The site on this Bacillota helix-turn-helix protein mixes exposed aromatic and aliphatic side chains with arginine, lysine and glutamate. A binder has to cover the nonpolar surface while leaving those charges paired or in water.

Target sequence: MKKDTYNVEGIEIEVEHIDRNDGNRERRLVAYQFKAIREQSGMNRKEFSEWLGIPYRTMQEWELGRRQMPDYVLRLIAYKVKMEKERGNL

Starting 70-residue minibinder: FKELLEALNQGSTNVSFEEFEAVRSKHGDAWIPGDREQAIKGLYRLAMEAAKESPAFFISFMKQAVRAAQ

The two are predicted to dock like this:
Amino acid sequence: MKKDTYNVEGIEIEVEHIDRNDGNRERRLVAYQFKAIREQSGMNRKEFSEWLGIPYRTMQEWELGRRQMPDYVLRLIAYKVKMEKERGNL
Amino acid sequence: FKELLEALNQGSTNVSFEEFEAVRSKHGDAWIPGDREQAIKGLYRLAMEAAKESPAFFISFMKQAVRAAQ
């Protein structure tokens, strides 16, 4: 299984390779990165939405790739996960 | 957005909800399903926590958001 590696705000993320001819590549990539960040937090989707204070439907749509968040939003979420892990709260 | 970017360049983390939402709205409405006000309030809270915890990150983050909105 081929994997690609990304770094978002200090979180190193491995995701399954997406065919560069996939018309939905960018949206799927952002969704995969978001899911990986949530998984590194150790929280399921409900816990993660409650922890962040963002509505569950919003989190669900982002993770399933139905909506593509801007890169700065992904960076903010990654920052929060990284900082709480560094503080030992996760 | 010139005034916000100038304040950020001077090291200010004093970003109002109205300024945050104005920047967010330039990225369009499609990426937030349903009632976007609730989601945006959540994002603003996270951003303000980041501003308190790491002003350097917050300034960089907000500059990215502003520049991408232009």

Nothing was measured experimentally; all structures and binding effects were computational predictions. Each mutant of the binder was compared with the parent sequence, the best design at that point.

## Mutant 1: positions 27 and 38

Binder His27 lay against target Pro70 and Tyr72, and binder Gln38 against target Pro55. Introducing p.His27Glu and p.Gln38Glu kept predicted affinity about the same. Both glutamates preserved these contacts, which apparently tolerated a charge, and binder Ala68 reached target Tyr72. Neither substitution was retained.

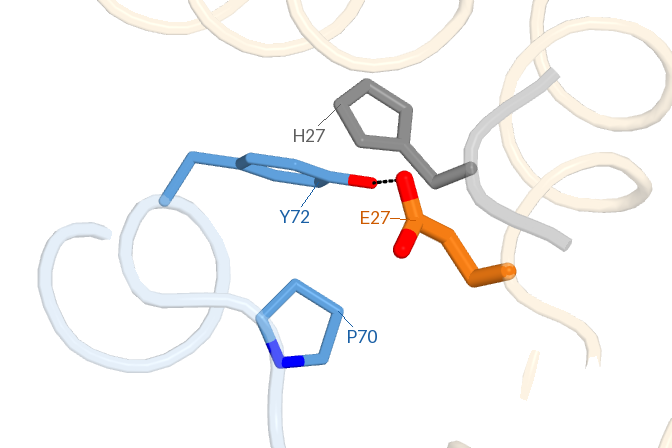
p.His27Glu beside target Pro70 and Tyr72, with the old side chain gray, the new one orange and target residues blue. These views use one predicted model apiece and draw its polar contacts as dashes; the description keeps to bonds found in a majority of the models.

## Mutant 2: position 50

Ala50, in binder helix 3, touched target Tyr79. The substitution p.Ala50Leu had essentially no effect on modelled binding and was dropped. Leucine additionally reached target Lys80 and Met83, but binder Glu53 lost its bonds to target Tyr79 and Lys80, possibly offsetting the gain.

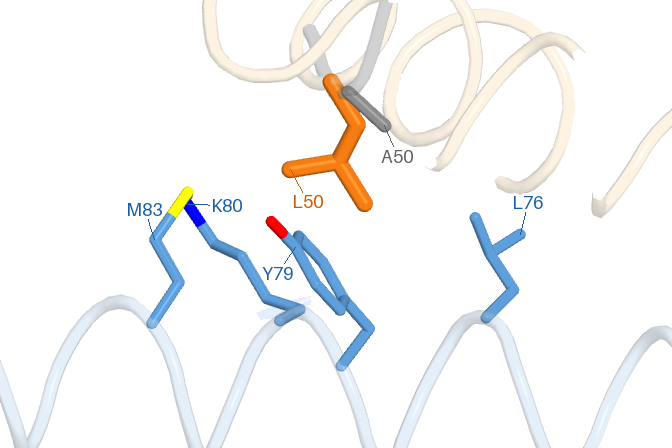
p.Ala50Leu with target Leu76, Tyr79, Lys80 and Met83.

## Mutant 3: positions 32 and 42

Binder loop residue Ile32 grazed target Thr58, and Gly42 in helix 3 grazed target Leu52 and Gly53. Modelled in complex, the p.Ile32Glu, p.Gly42Tyr mutant seemed a far weaker binder and was discarded. It could not be placed reliably, so contacts offered no explanation.

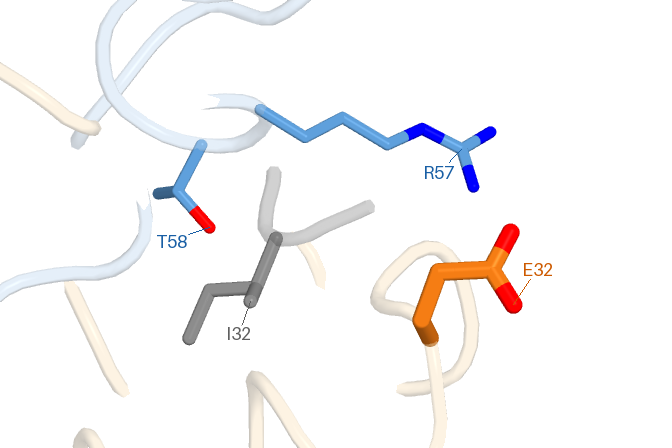
p.Ile32Glu overlaid on the parent's pose, near target Arg57 and Thr58.

## Mutant 4: position 60

Ser60, in binder helix 4, hydrogen-bonded to target Arg75. Adding p.Ser60Asp was predicted to make binding no different, and serine stayed. Aspartate formed a salt bridge with that arginine, perhaps only repaying the cost of desolvating the charges.

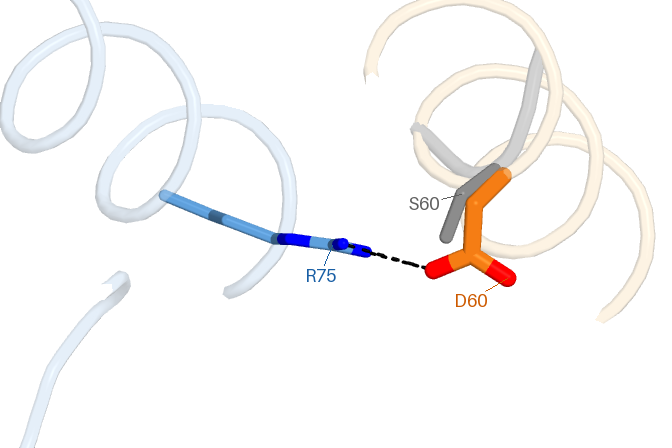
p.Ser60Asp beside target Arg75.

## Mutant 5: positions 33 and 64

Binder loop residue Pro33 contacted target Arg57, Thr58, Glu61 and Arg67; binder Gln64 touched target Tyr72 and hydrogen-bonded to Arg75. For the p.Pro33Glu, p.Gln64Trp mutant, the computed interface bound far worse, and both were dropped. No dependable arrangement emerged, leaving the cause unresolved.

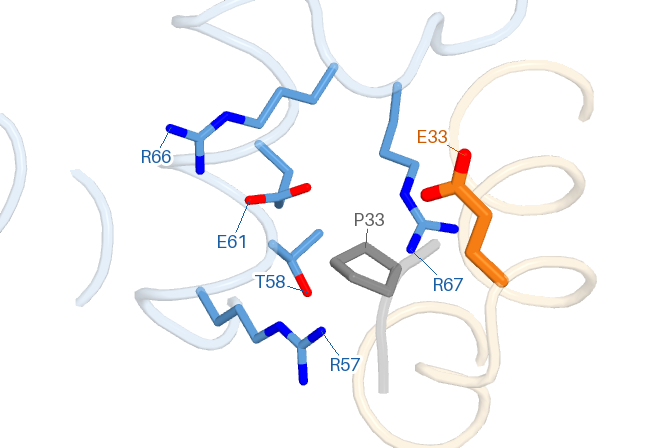
p.Pro33Glu overlaid on the parent's pose, with target Arg57, Thr58, Glu61, Arg66 and Arg67.

## Mutant 6: positions 43 and 60

Leu43, in binder helix 3, rested against target Ile54, while binder Ser60 bonded to target Arg75. When p.Leu43Phe and p.Ser60Tyr were introduced into the parent sequence, predicted binding was greatly weakened. The rings may have crowded the interface, but the binder's placement was too uncertain to tell. Neither was kept.

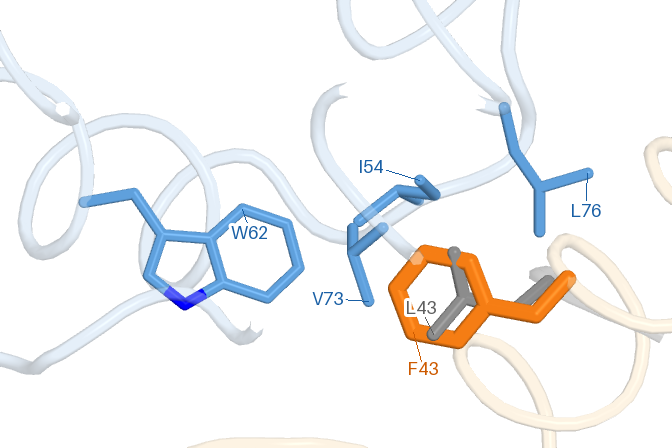
p.Leu43Phe with target Ile54, Trp62, Val73 and Leu76.

## Mutant 7: positions 33 and 57

Phe57, in binder helix 4, contacted target Glu9, Arg75, Leu76 and Tyr79; binder Pro33 occupied the patch around target Thr58. Introducing p.Pro33Ile and p.Phe57Asp sharply lowered predicted affinity, and both were discarded. Isoleucine largely preserved the loop contacts, whereas aspartate reached only target Tyr79. Lost nonpolar coverage was a plausible cause, although neither substitution was isolated.

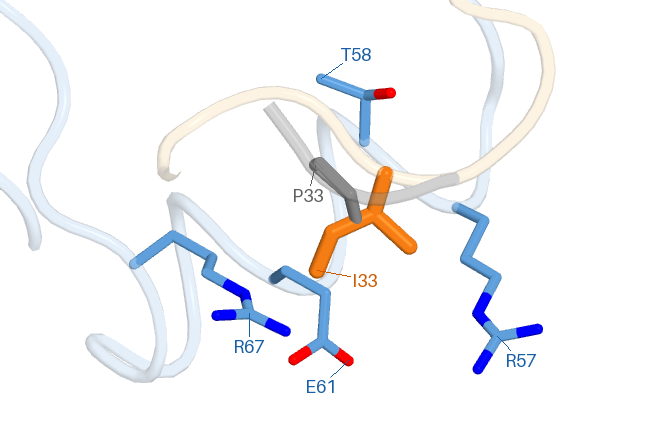
p.Pro33Ile with target Arg57, Thr58, Glu61 and Arg67.

## Mutant 8: positions 39 and 42

In binder helix 3, Ala39 touched target Pro55 and Gly42 skirted target Leu52 and Gly53. Together, p.Ala39Trp and p.Gly42Glu weakened modelled binding and were dropped. Tryptophan reached target Ile54 and Trp62, while glutamate made little contact. Binder Pro33, Gln38 and Leu43 each lost a partner, suggesting that added bulk disturbed the fit.

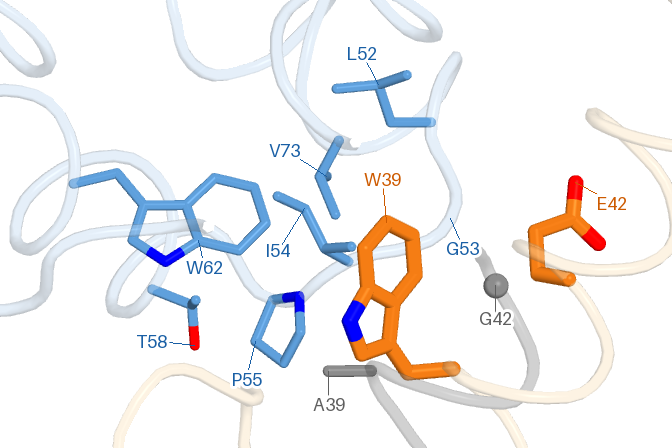
p.Ala39Trp and p.Gly42Glu near target Leu52, Ile54, Pro55 and Trp62.

## Mutant 9: positions 57 and 65

Binder Phe57 covered the patch around target Leu76, and binder Ala65 touched target Tyr72. In the modelled complex, the p.Phe57Glu, p.Ala65Leu mutant appeared weaker and was set aside. Leucine kept the tyrosine contact, but glutamate retained only target Tyr79 and lay near target Glu9, so charge repulsion may have contributed.

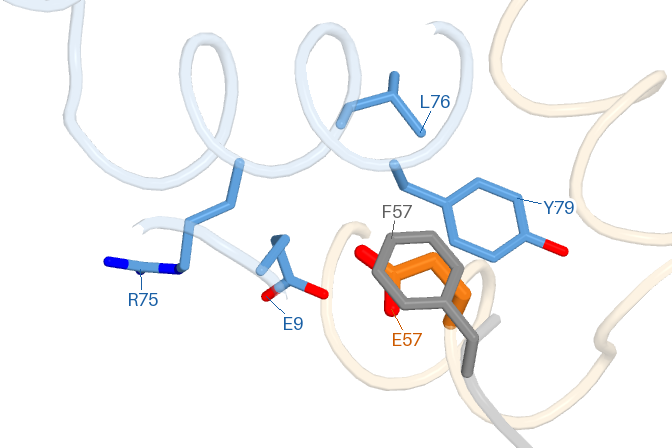
p.Phe57Glu with target Glu9, Arg75, Leu76 and Tyr79.

## Mutant 10: positions 24 and 38

Arg24, in binder helix 2, only brushed target Tyr72; binder Gln38 touched target Pro55. Adding p.Arg24Leu and p.Gln38Glu was predicted to make binding tighter, and this mutant became the parent sequence. Binder Leu24 and Ala68 settled against target Tyr72, while glutamate kept the proline contact. Better burial of the tyrosine was a likely reason, though this comparison could not separate the substitutions.

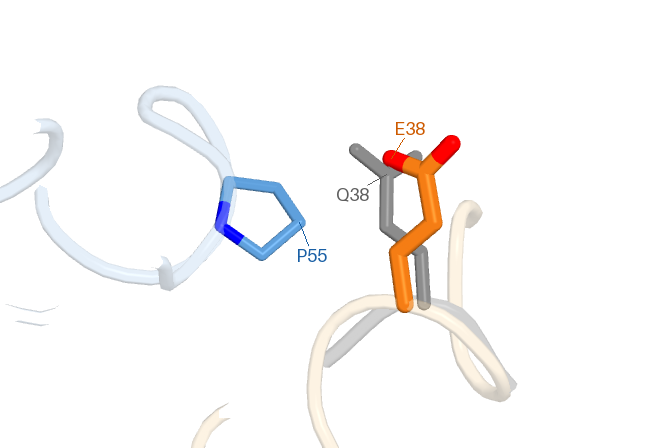
p.Gln38Glu beside target Pro55.

## Mutant 11: position 27

Binder His27 still lay against target Pro70 and Tyr72. For the p.His27Glu mutant, the computed interface bound better, and the substitution was retained. Glutamate had no stable partner, so contacts did not explain the gain. This sequence differed from the neutral mutant 1 only by binder Leu24, supporting a role for that leucine.

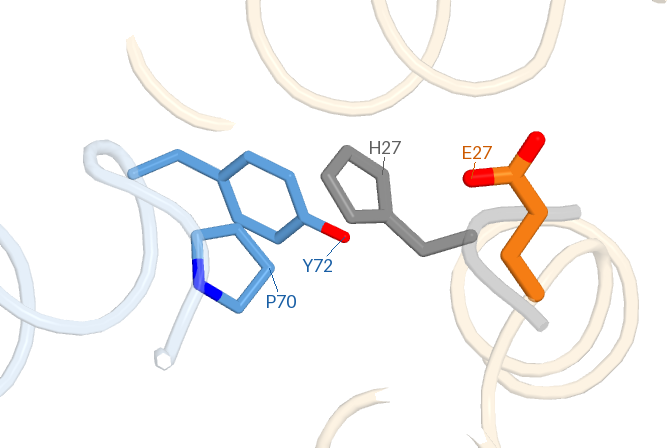
p.His27Glu with target Pro70 and Tyr72.

## Mutant 12: positions 35 and 51

Binder loop residue Asp35 touched target Pro55, while Ala51 in helix 3 had no consistent target partner. When p.Asp35Glu and p.Ala51Leu entered the parent sequence, predicted binding improved, and both were kept. The longer glutamate formed a salt bridge with target Arg57 and a hydrogen bond to Thr58. Binder Glu27 engaged target Pro70 and Tyr72, although binder Trp31 lost contacts. Added reach plausibly helped, but an indirect effect of the leucine, still unengaged, remained possible.

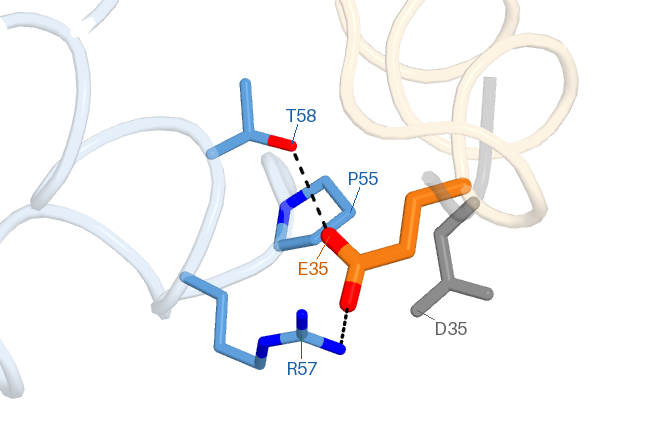
p.Asp35Glu with target Pro55, Arg57 and Thr58.

## Mutant 13: position 68

Ala68, in binder helix 4, made marginal contact with target Tyr72. Introducing p.Ala68Trp lowered predicted affinity, so alanine stayed. Tryptophan lay against the tyrosine, which lost its hydrogen bond to binder Glu27, suggesting that the large ring disturbed an already well-surrounded residue.

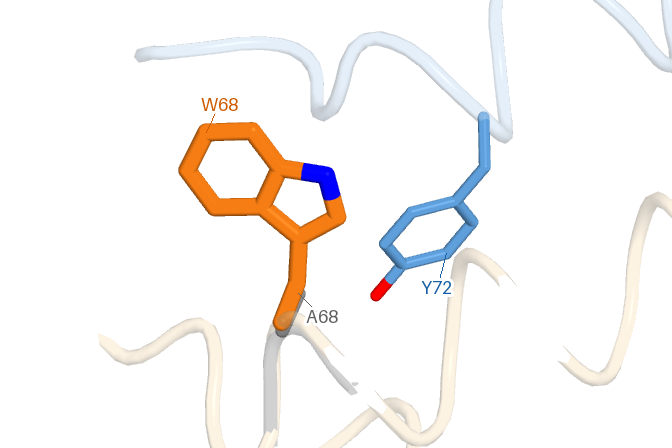
p.Ala68Trp beside target Tyr72.

## Mutant 14: positions 47 and 57

Ala47, in binder helix 3, scarcely reached target Leu76, which binder Phe57 covered. Together, p.Ala47Met and p.Phe57Val had little effect on modelled binding and were not retained. Valine touched only target Tyr79, but methionine met target Leu76 and binder Phe61 shifted onto target Arg75 and Tyr79, possibly compensating for the missing ring.

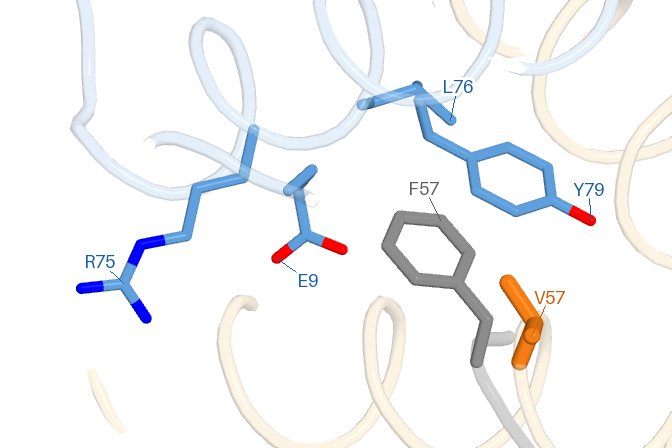
p.Phe57Val with target Glu9, Arg75, Leu76 and Tyr79.

## Mutant 15: position 45

Arg45, in binder helix 3, hydrogen-bonded to the backbone of target Gly53. Modelled with the target, the p.Arg45Asn mutant seemed no different and was not adopted. Asparagine made no lasting contact, implying that the bond contributed little.

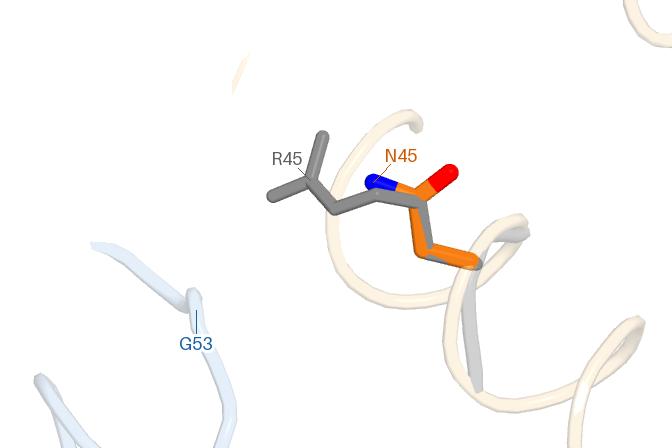
p.Arg45Asn near target Gly53.

## Mutant 16: positions 31 and 32

In the binder loop, Trp31 lay against target Trp62 and made a backbone hydrogen bond to Arg67; Ile32 contacted target Arg57, Glu61 and Arg67. Adding p.Trp31Lys and p.Ile32Asn was predicted to make binding weaker, and both were discarded. Lysine found no stable partner and asparagine only grazed target Arg57, suggesting that this segment relied on nonpolar bulk.

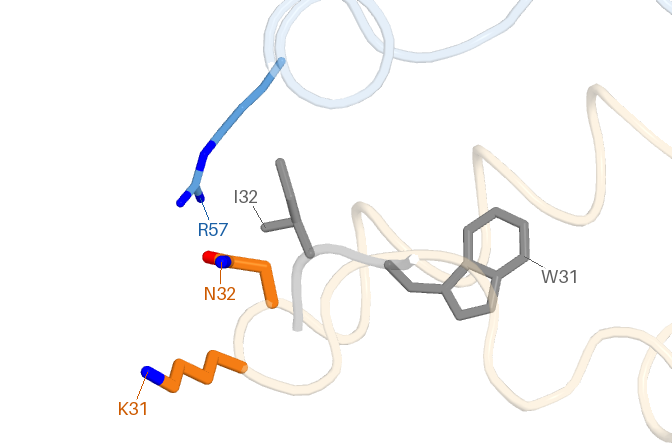
p.Trp31Lys and p.Ile32Asn near target Arg57, with the old binder overlaid on the new pose.

## Mutant 17: position 57

Binder Phe57 contacted target Glu9, Arg75, Leu76 and Tyr79. When p.Phe57Tyr was introduced, predicted binding was essentially unchanged, and the parent sequence stood. Tyrosine kept target Glu9 and Tyr79 and bonded to the Arg75 backbone. Losing the target Leu76 contact and hydrogen bonds from binder Ser60 and Gln64 may have cancelled that gain.

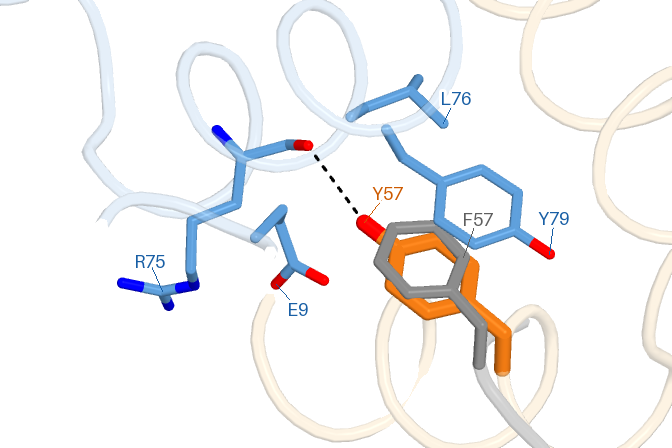
p.Phe57Tyr with target Glu9, Arg75, Leu76 and Tyr79.

## What the predictions favored

Mutant 12 was the best design, with predicted binding far better than at the start. It carried p.Arg24Leu, p.His27Glu, p.Asp35Glu, p.Gln38Glu and p.Ala51Leu.

Final sequence: FKELLEALNQGSTNVSFEEFEAVLSKEGDAWIPGEREEAIKGLYRLAMEALKESPAFFISFMKQAVRAAQ

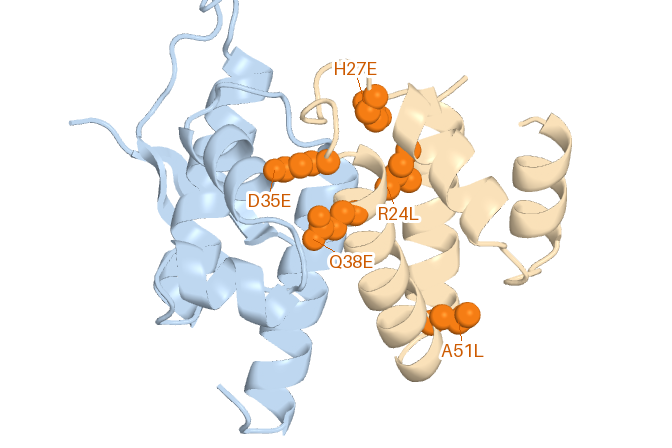
The final complex, with the target pale blue, the binder pale orange and side chains that differ from the start as orange spheres.

The predictions favored a nonpolar center: binder Leu24, Phe61 and Ala65 around target Tyr72, binder Leu43 against target Ile54 and Val73, and binder Leu46, Ala50 and Phe57 over target Leu76 and Tyr79. Binder position 57 also tolerated tyrosine, or valine alongside Met47. In the binder loop, they favored bulky hydrophobic residues at 31 and 32, flanked by glutamates at 27 and 35, the latter within reach of target Arg57 and Thr58.

They disfavored tryptophan at binder position 68 and, on evidence from paired substitutions only, acids at 57, polar replacements at 31 and 32, loss of Pro33, and added bulk at 39, 42 or 43. A new salt bridge at 60 or a larger side chain at 50 brought no predicted benefit.